A methionine on a loop of the target stood out at this site, ringed by side chains from two helices and a loop of the binder. The target was a lipid/polyisoprenoid-binding YceI-like domain-containing protein from unclassified Deltaproteobacteria, and the binder was a helical minibinder of 78 residues.

Target sequence: MKFNRVFLLSSVALLAFASNAAAGETYYFGTNAARTNISFVGEAELETILGYTNSVSGSIDADGKGELVIAVADLKTGIDMRDEHLRGADWLDASNNPNIVLKLTSLKANGKKYTYKGTLEIKGKSQEISGEAKVKFVDAEKAAKFMIGDGAWVNVKTSFEIKLADYGVNVPDMVASKVSGTWSIDVDLWGTTQAPKS

Starting binder: MTLEEKLAAIRNPEEQREFYRQLVNQPYEGSDEELFAFMRLRLTDEQFEQFKREWRELKTPEERRRFLSWIFYFLFLN

This is the structural model for those sequences.
């Protein structure tokens, strides 16, 4: 009697992440730059700053837990002096805090979308984040047929906002018309079951 | 030499950018009067009054260094 409840809880947890047949595997991200897109937009009154990276590393396991890492040095805005400032001690402080880290604590199917929870660390400060993501699976047979790579694949798309002040980055009022304190983040990542090769 | 005299002696634009980078790599150690004279030549009247208000509210040399860094990178160096 009591053992059936424990077995059912284990099965429900697996089904919550593995609502698709391919979802029961570990997926590795950042193995193909063409399928790795993270953008950030700061819309201020007088200027919009647009930046991106095509580089990420990490994985999401079958339980919907994982870690994704972006090197601050890989962020680009297309303006060399702005990229220099972005990496500098007053903004993201790459010398002491070289990585932006998402630790994913859950990724669960919720109807036609997925709901995620985790922590985002920027400049050594962590904030809880949550939201909805679109998650699509491509099995290994289809991936091979369309030559998109070895293994099965997953696409994860989500958007969220951050406040720079939550991460200890305080934009002075003097420049706030050019630099927003709130930034929109767009994520479009592809992961594969094929572990990264050395 | 004052900040204005140091910058005025530099004619190469890339060296002028380096002057600004060096100025914000360390806490500002000069007088407010010298800094305000320098800033007044580079800011509009409205910007200068705002600069003075924010500068006076900052409590540590490191807070002031960070403030100058944002101003230089977004108003003077970009």
């Amino acid at each position: 009697m009591k053992f059936n409840r424990v077995f059912l809880l284990s099965s429900v947890a697996l089904l919550a992440f593995a609502s698709n047949a391919a979802a029961g595997e570990t997926y590795y991200f950042g193995t193909n730059a063409a399928r790795t897109n993270i953008s950030f937009v700061g819309e201020a009154e007088l200027e919009t700053i647009l930046g991106y990276t095509n580089s990420v590393s990490g994985s999401i396991d079958a339980d919907g837990k994982g870690e994704l890492v972006i090197a601050v040095a890989d962020l680009k805005t297309g303006i060399d002096m702005r990229d220099e400032h972005l990496r500098g001690a007053d903004w993201l402080d790459a010398s002491n805090n070289p990585n932006i880290v998402l630790k994913l604590t859950s990724l669960k199917a919720n109807g036609k979308k997925y709901t995620y929870k985790g922590t985002l660390e920027i400049k050594g400060k962590s904030q809880e984040i949550s939201g909805e993501a679109k998650v699509k699976f491509v099995d290994a047979e289809k991936a091979a047929k369309f030559m998109i790579g070895d293994g099965a694949w997953v696409n994860v798309k989500t958007s969220f906002e951050i406040k720079l002040a939550d991460y200890g980055v305080n934009v002075p009022d003097m420049v706030a018309s050019k630099v927003s304190g709130t930034w929109s983040i767009d994520v479009d990542l592809w992961g594969t079951t094929q572990a990264p090769k050395s | 030499m004052t900040l204005e005299e140091k910058l005025a002696a530099i004619r190469n634009p890339e060296e002028q950018r380096e002057f600004y980078r060096q100025l914000v790599n360390q806490p500002y150690e000069g007088s407010d009067e010298e800094l305000f004279a320098f800033m007044r030549l580079r800011l509009t009247d409205e910007q200068f009054e705002q600069f003075k208000r924010e500068w006076r509210e900052l409590k540590t040399p490191e807070e002031r260094r960070r403030f100058l860094s944002w101003i230089f990178y977004f108003l003077f160096l970009n």

That methionine, Met174, lay in a largely nonpolar stretch with Pro172, Val175 and Val179. The binder's fifth helix ran along this stretch and also met target Asp90, Trp91 and a helix bearing Met81, Glu84 and His85. All structures were computed, and each binding change reflected a model's assessment of the interface, not a measurement. Every variant was compared with its parent, the best design up to that point.

## Variant 1: position 51

The first replacement was Phe51 to Tyr, in the binder's fourth helix, where the ring rested against target Met174. The variant was predicted to bind far more weakly and was dropped. The model could not place it reliably, so any explanation was tentative, but the added hydroxyl may have lacked a polar partner.

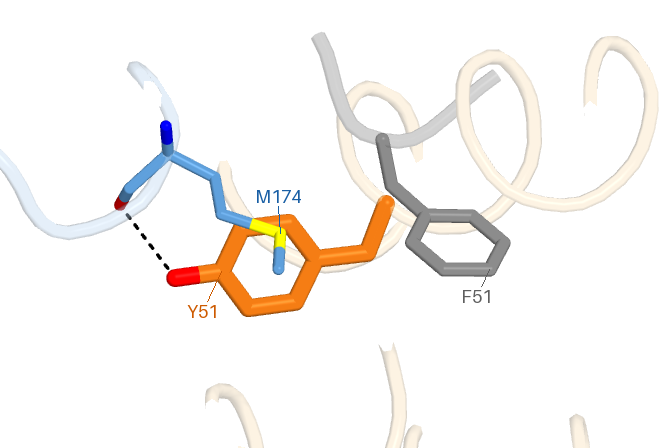
Phe51 to Tyr beside target Met174, with the old side chain in gray, the new one in orange and the target in blue. Here and below, any dashes link polar atoms that lie close in one sampled model; a bond that most other predictions lack is treated as absent in the text.

## Variant 2: positions 17 and 43

Arg17 to Gln changed a second-helix residue touching target Met81, and Leu43 to Pro changed a loop residue touching target Met174. Together they were predicted to be deleterious, and the parent stayed. Gln17 still reached Met81, although binder Leu77 no longer did, and Pro43 made no lasting contact. Thinner nonpolar cover on both methionines was a plausible cause.

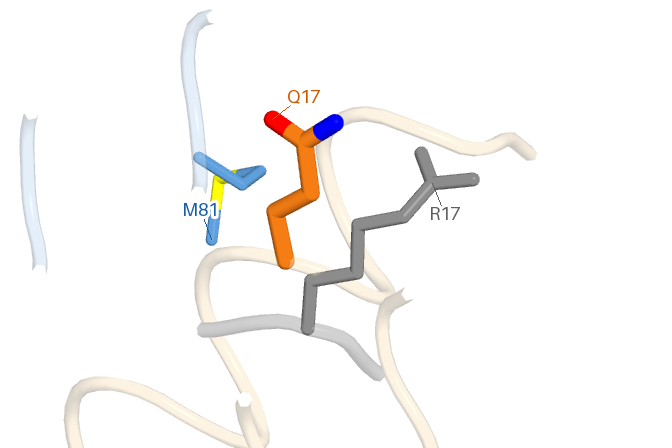
Arg17 to Gln, shown with target Met81.

## Variant 3: positions 54 and 74

This variant combined Glu54 to Trp with Phe74 to Trp. Glu54, in the fourth helix, had hydrogen-bonded to the backbone of target Asp173 and Met174. Phe74, in the fifth, had nestled among target Ile49, His85, Trp91, Val175 and Val179. Predicted binding was much worse, and neither replacement was kept. No dependable binding geometry emerged, perhaps because one or both bulky indoles crowded the interface.

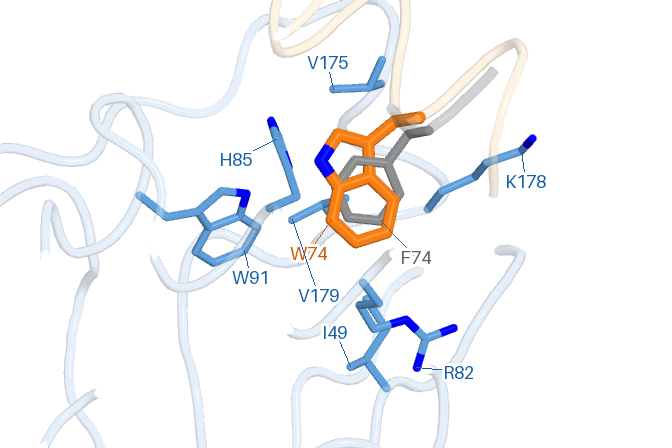
Phe74 to Trp among target Ile49, Arg82, His85, Trp91, Val175, Lys178 and Val179.

## Variant 4: positions 21 and 69

Arg21 to Met and Ser69 to Ala altered two polar contacts, a salt bridge to target Glu84 and a hydrogen bond to target Asp90, respectively. The pair was predicted to be neutral, leaving the parent in place. Met21 had no stable partner, Ala69 only grazed Asp90, and binder Tyr73 lost its hydrogen bond to Glu84. Binder Arg17, however, formed a new salt bridge with Glu84, which may have compensated.

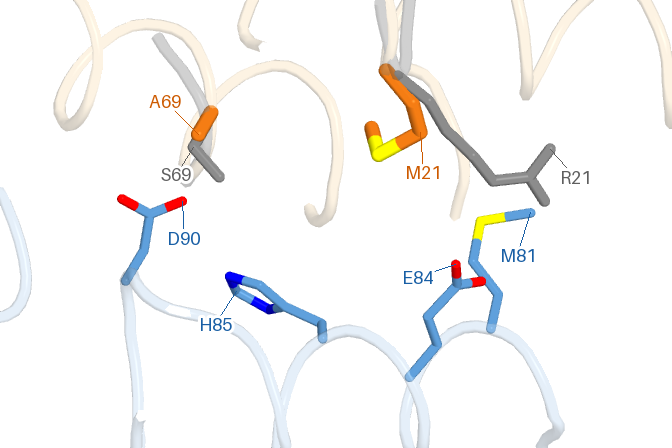
Ser69 to Ala and Arg21 to Met, with target Met81, Glu84, His85 and Asp90.

## Variant 5: positions 71 and 74

Ile71 to Gly and Phe74 to Leu both fell in the fifth helix, where Ile71 leaned on target Met174 and Phe74 reached target Trp91 and its neighbours. The variant was predicted to bind much worse and was set aside. Its placement on the target was uncertain. Glycine removes side-chain packing and tends to destabilize helices, so the leucine was not necessarily responsible.

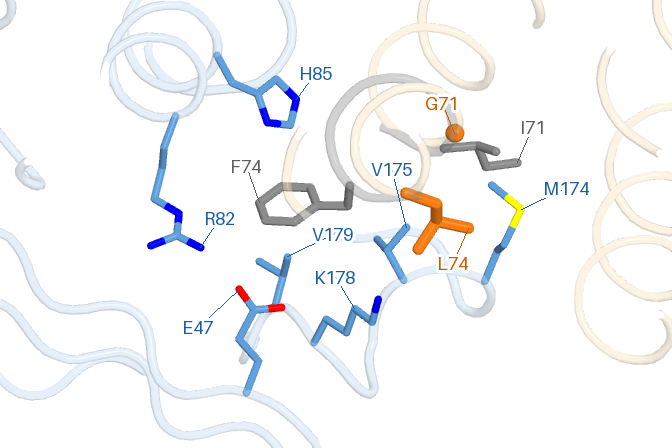
Phe74 to Leu and Ile71 to Gly, with target Glu47, Arg82, His85, Met174, Val175, Lys178 and Val179.

## Variant 6: positions 66 and 78

Next came Arg66 to Ser and Asn78 to Asp. Arg66, in the fifth helix, had lain against target Asp90, while the terminal Asn78 had brushed target Arg82. This combination was predicted to bind more tightly and became the parent. Ser66 hydrogen-bonded to Asp90, whereas Asp78 sat near the like charge of target Glu47. The hydroxyl's pairing with a carboxylate seemed the easier explanation, but neither replacement was tested alone.

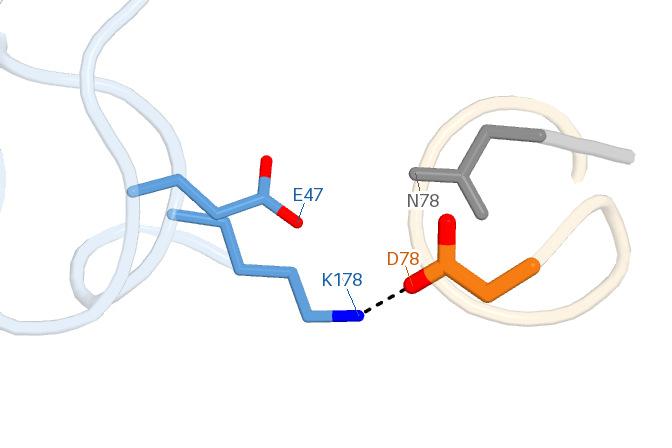
Asn78 to Asp near target Glu47 and Lys178, with the old binder superimposed on the new pose.

## Variant 7: positions 71 and 74

Ile71 to Val shortened a side chain touching target Met174, and Phe74 to Asn exchanged the ring beside target His85 and Trp91 for an amide. The replacements were predicted to be beneficial, and both were carried forward. Val71 only skimmed target Met174 and Val175. Asn74 retained just the packing against Val175 and a backbone hydrogen bond with target Lys178. These sparser contacts did not explain the gain, though smaller residues may have let the helix settle more comfortably.

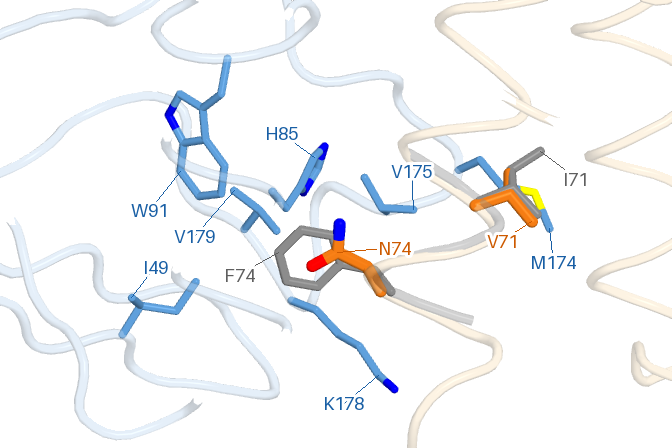
Phe74 to Asn and Ile71 to Val, with target Ile49, His85, Trp91, Met174, Val175, Lys178 and Val179.

## Variant 8: positions 70 and 74

Trp70 to Ile was paired with Asn74 to Ile. From the fifth helix, Trp70 had spanned target His85, Asp90, Trp91, Val169, Val171, Pro172, Val175 and Val179, and Asn74 had adjoined Val175. Binding was predicted to be far weaker, so the parent stood. Ile74 met Val175, Lys178 and Val179 of the target, but Ile70 reached only Asp90, Trp91 and Pro172, and binder Arg21 lost its salt bridge. Losing the broad indole probably outweighed any added packing.

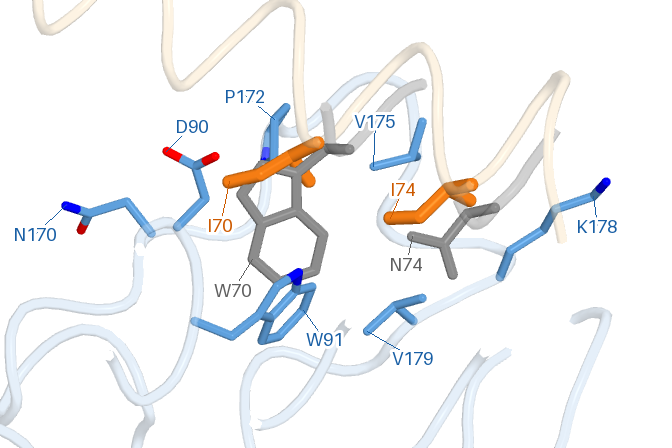
Trp70 to Ile and Asn74 to Ile, with target Asp90, Trp91, Asn170, Pro172, Val175, Lys178 and Val179.

## Variant 9: positions 43 and 54

Leu43 to Ser and Glu54 to Gln involved two neighbours of target Met174, the glutamate also bonding to its backbone. The variant was predicted to bind worse and was not retained. Gln54 preserved the glutamate's contacts, but Ser43 and binder Gln47 both fell away from Met174. That suggested lost packing as the cause, although removing the charge at position 54 could also have mattered.

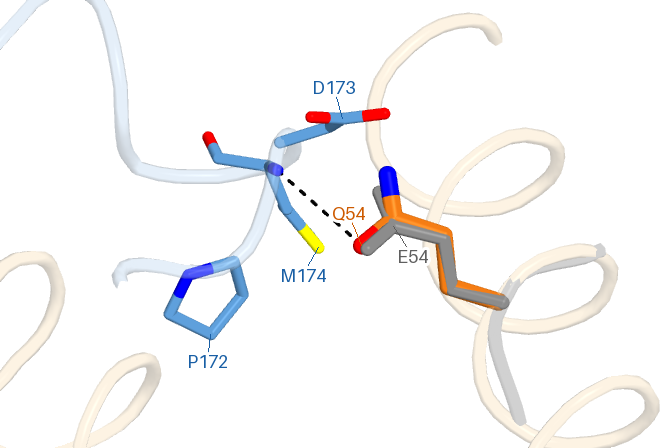
Glu54 to Gln beside target Pro172, Asp173 and Met174.

## Variant 10: positions 54 and 67

Glu54 to Arg reversed a charge beside target Asp173, while Phe67 to Met replaced a fifth-helix ring lying on target Pro172 and Met174. The predicted effect was deleterious, and the parent was kept. No salt bridge to Asp173 appeared: Arg54 had no persistent target contact, and Met67 scarcely reached Met174. Both flexible side chains apparently fitted this loop less well.

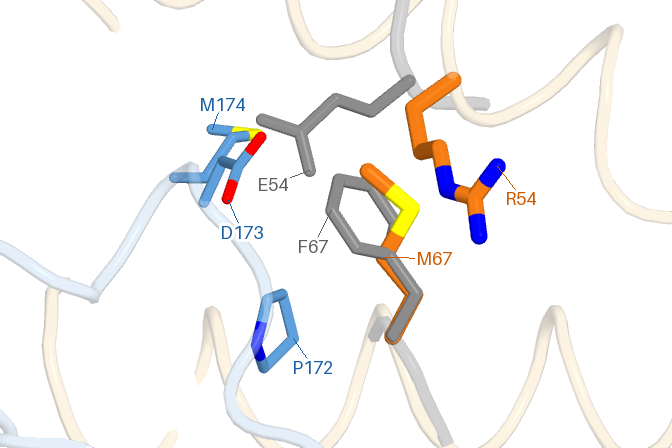
Glu54 to Arg and Phe67 to Met, with target Pro172, Asp173 and Met174.

## Variant 11: position 74

Asn74 to Val was made alone, at the residue that touched target Val175 and shared a backbone hydrogen bond with target Lys178. It was predicted to bind better, giving a new parent. Val74 packed against Val175, Lys178 and Val179, although the hydrogen bond disappeared and binder Leu75 left target Met174. A compact hydrocarbon probably matched the two valines and the lysine's aliphatic stem better than an amide did.

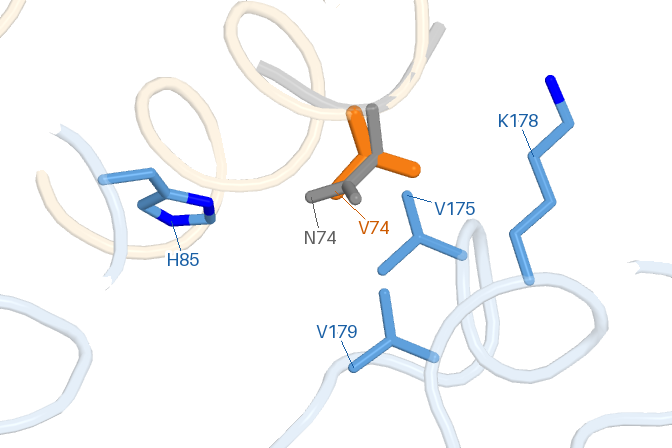
Asn74 to Val among target His85, Val175, Lys178 and Val179.

## Variant 12: positions 51 and 54

Phe51 to Asp and Glu54 to Leu changed the ring against target Met174 and the carboxylate bonded to that loop's backbone. The pair was predicted to be strongly deleterious and was discarded. Asp51 still touched Met174, but Leu54 hardly did, and binder Leu43, Gln47 and Gln50 all lost hold of it. A charge within this nonpolar cluster likely disrupted it, and leucine could not supply the hydrogen bonds.

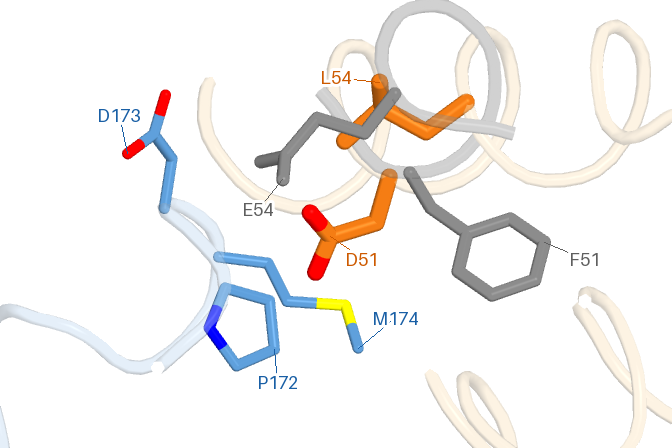
Glu54 to Leu and Phe51 to Asp, with target Pro172, Asp173 and Met174.

## Variant 13: position 54

Glu54 to Asp shortened the side chain that hydrogen-bonded to the backbone of target Asp173 and Met174. Predicted binding was about the same, and glutamate stayed. Asp54 made only glancing contact with Met174, and binder Gln47 and Val71 lost theirs. The hydrogen bonds therefore seemed dispensable, at least while the residue remained acidic.

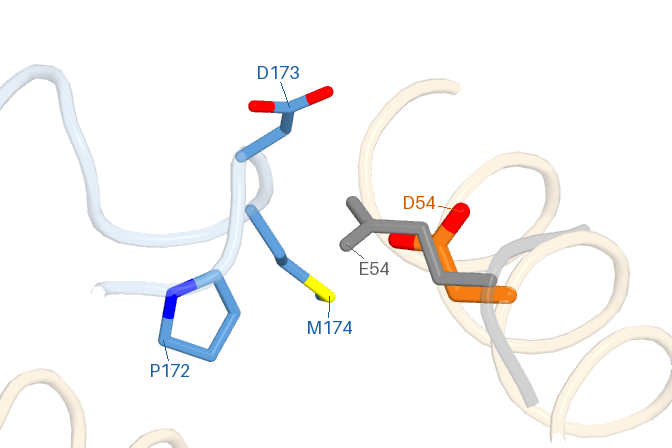
Glu54 to Asp next to target Pro172, Asp173 and Met174.

## Variant 14: positions 70 and 73

Trp70 to Tyr and Tyr73 to Trp swapped two aromatics. Trp70 had bridged target Trp91 and the valine-rich loop, while Tyr73 had covered target Met81, Glu84 and His85 and hydrogen-bonded to Glu84. The variant was predicted to bind much more weakly and went no further. Tyr70 bonded to the backbone of target Asp90 but missed Trp91, Val169 and Val179. Trp73 kept the packing without the hydrogen bond. Either loss could have contributed.

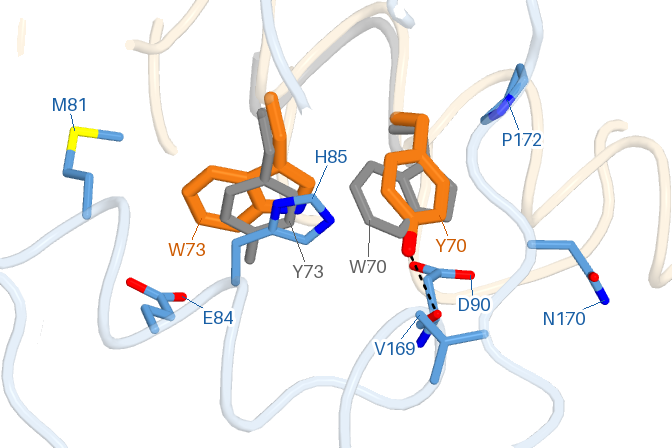
Trp70 to Tyr and Tyr73 to Trp, with target Met81, Glu84, His85, Asp90, Val169, Asn170 and Pro172.

## Variant 15: position 43

Leu43 to Phe enlarged the loop residue flanking target Met174. The replacement was predicted to be neutral and was not adopted. Phe43 maintained the contact, while binder Leu75 regained Met174 and Gln47 lost it. Alongside the proline and serine variants, this suggested that a sizeable nonpolar side chain mattered more here than its exact shape.

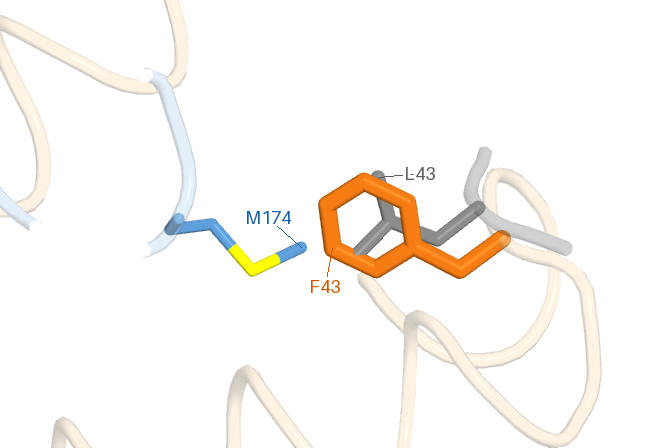
Leu43 to Phe beside target Met174.

## Variant 16: position 70

Trp70 to Ser, on its own, put a small polar group in place of the indole lying among target His85, Trp91 and the loop valines. Far weaker binding was predicted, and tryptophan remained. Ser70 only touched target Pro172 and hydrogen-bonded to target Asp90, while binder Arg65 and Ser66 lost their bonds to Asp90. The indole thus appeared both to fill the site and to position its polar neighbours.

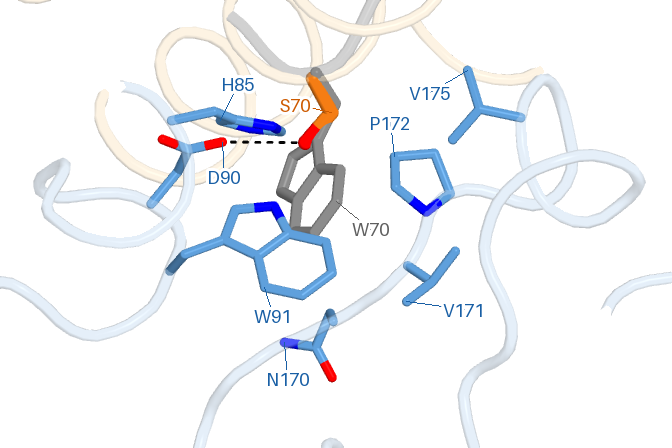
Trp70 to Ser, with target His85, Asp90, Trp91, Asn170, Val171, Pro172 and Val175.

## Variant 17: position 75

Leu75 to Thr altered a fifth-helix residue resting on target Val175 and Lys178. The variant was predicted to bind more weakly, so leucine was retained. Thr75 made only faint contact with Val175, probably being too short and polar to cover this patch.

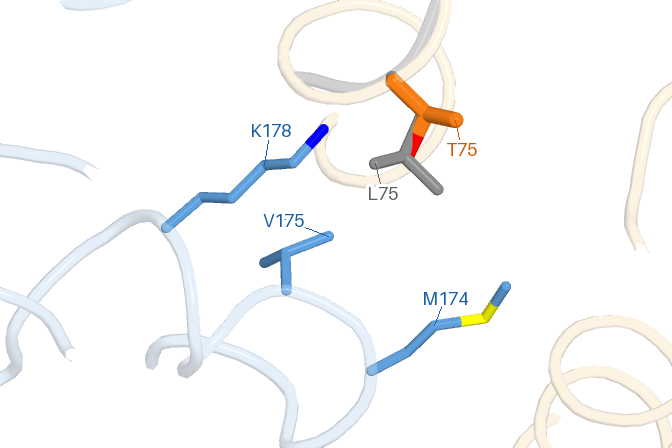
Leu75 to Thr near target Met174, Val175 and Lys178.

## What the predictions favored

The best design was variant 11, which carried Arg66 to Ser, Ile71 to Val, Phe74 to Val (by way of Asn) and Asn78 to Asp. It was predicted to bind far better than the starting binder, with a confidently modelled interface.

Final binder: MTLEEKLAAIRNPEEQREFYRQLVNQPYEGSDEELFAFMRLRLTDEQFEQFKREWRELKTPEERRSFLSWVFYVLFLD

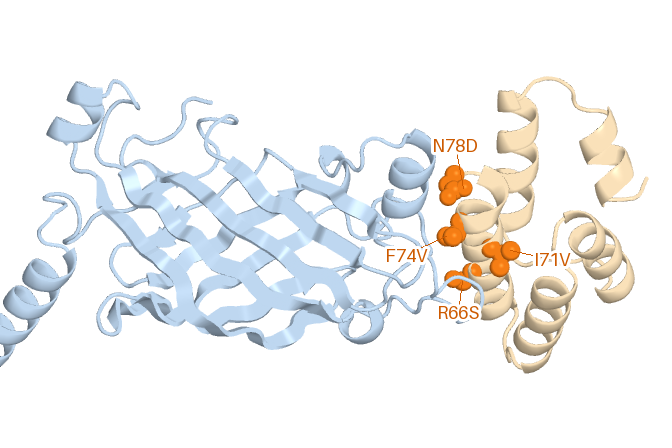
The final complex, with the target in pale blue, the binder in pale orange and side chains that differ from the start as orange spheres.

The predictions favored a binder anchored by tryptophan at position 70, between target Trp91 and the valine-rich loop. Beside it, they preferred valine to asparagine at 74 and leucine to threonine at 75. Around target Met174 they favored a nonpolar collar of Phe51, Phe67, Val71 and either leucine or phenylalanine at 43, although the evidence for 67 and 71 came only from paired replacements.

Among polar residues, either acid served at 54. The best design also offered Arg65, Ser66 and Ser69 to target Asp90, and Arg21 and Tyr73 to target Glu84, though positions 21 and 69 tolerated a joint change.

The clearest things to avoid were removing the indole at 70 and adding polarity at 51. Paired replacements also cautioned against glycine at 71, tryptophan at 74, proline or serine at 43, and nonacidic residues at 54.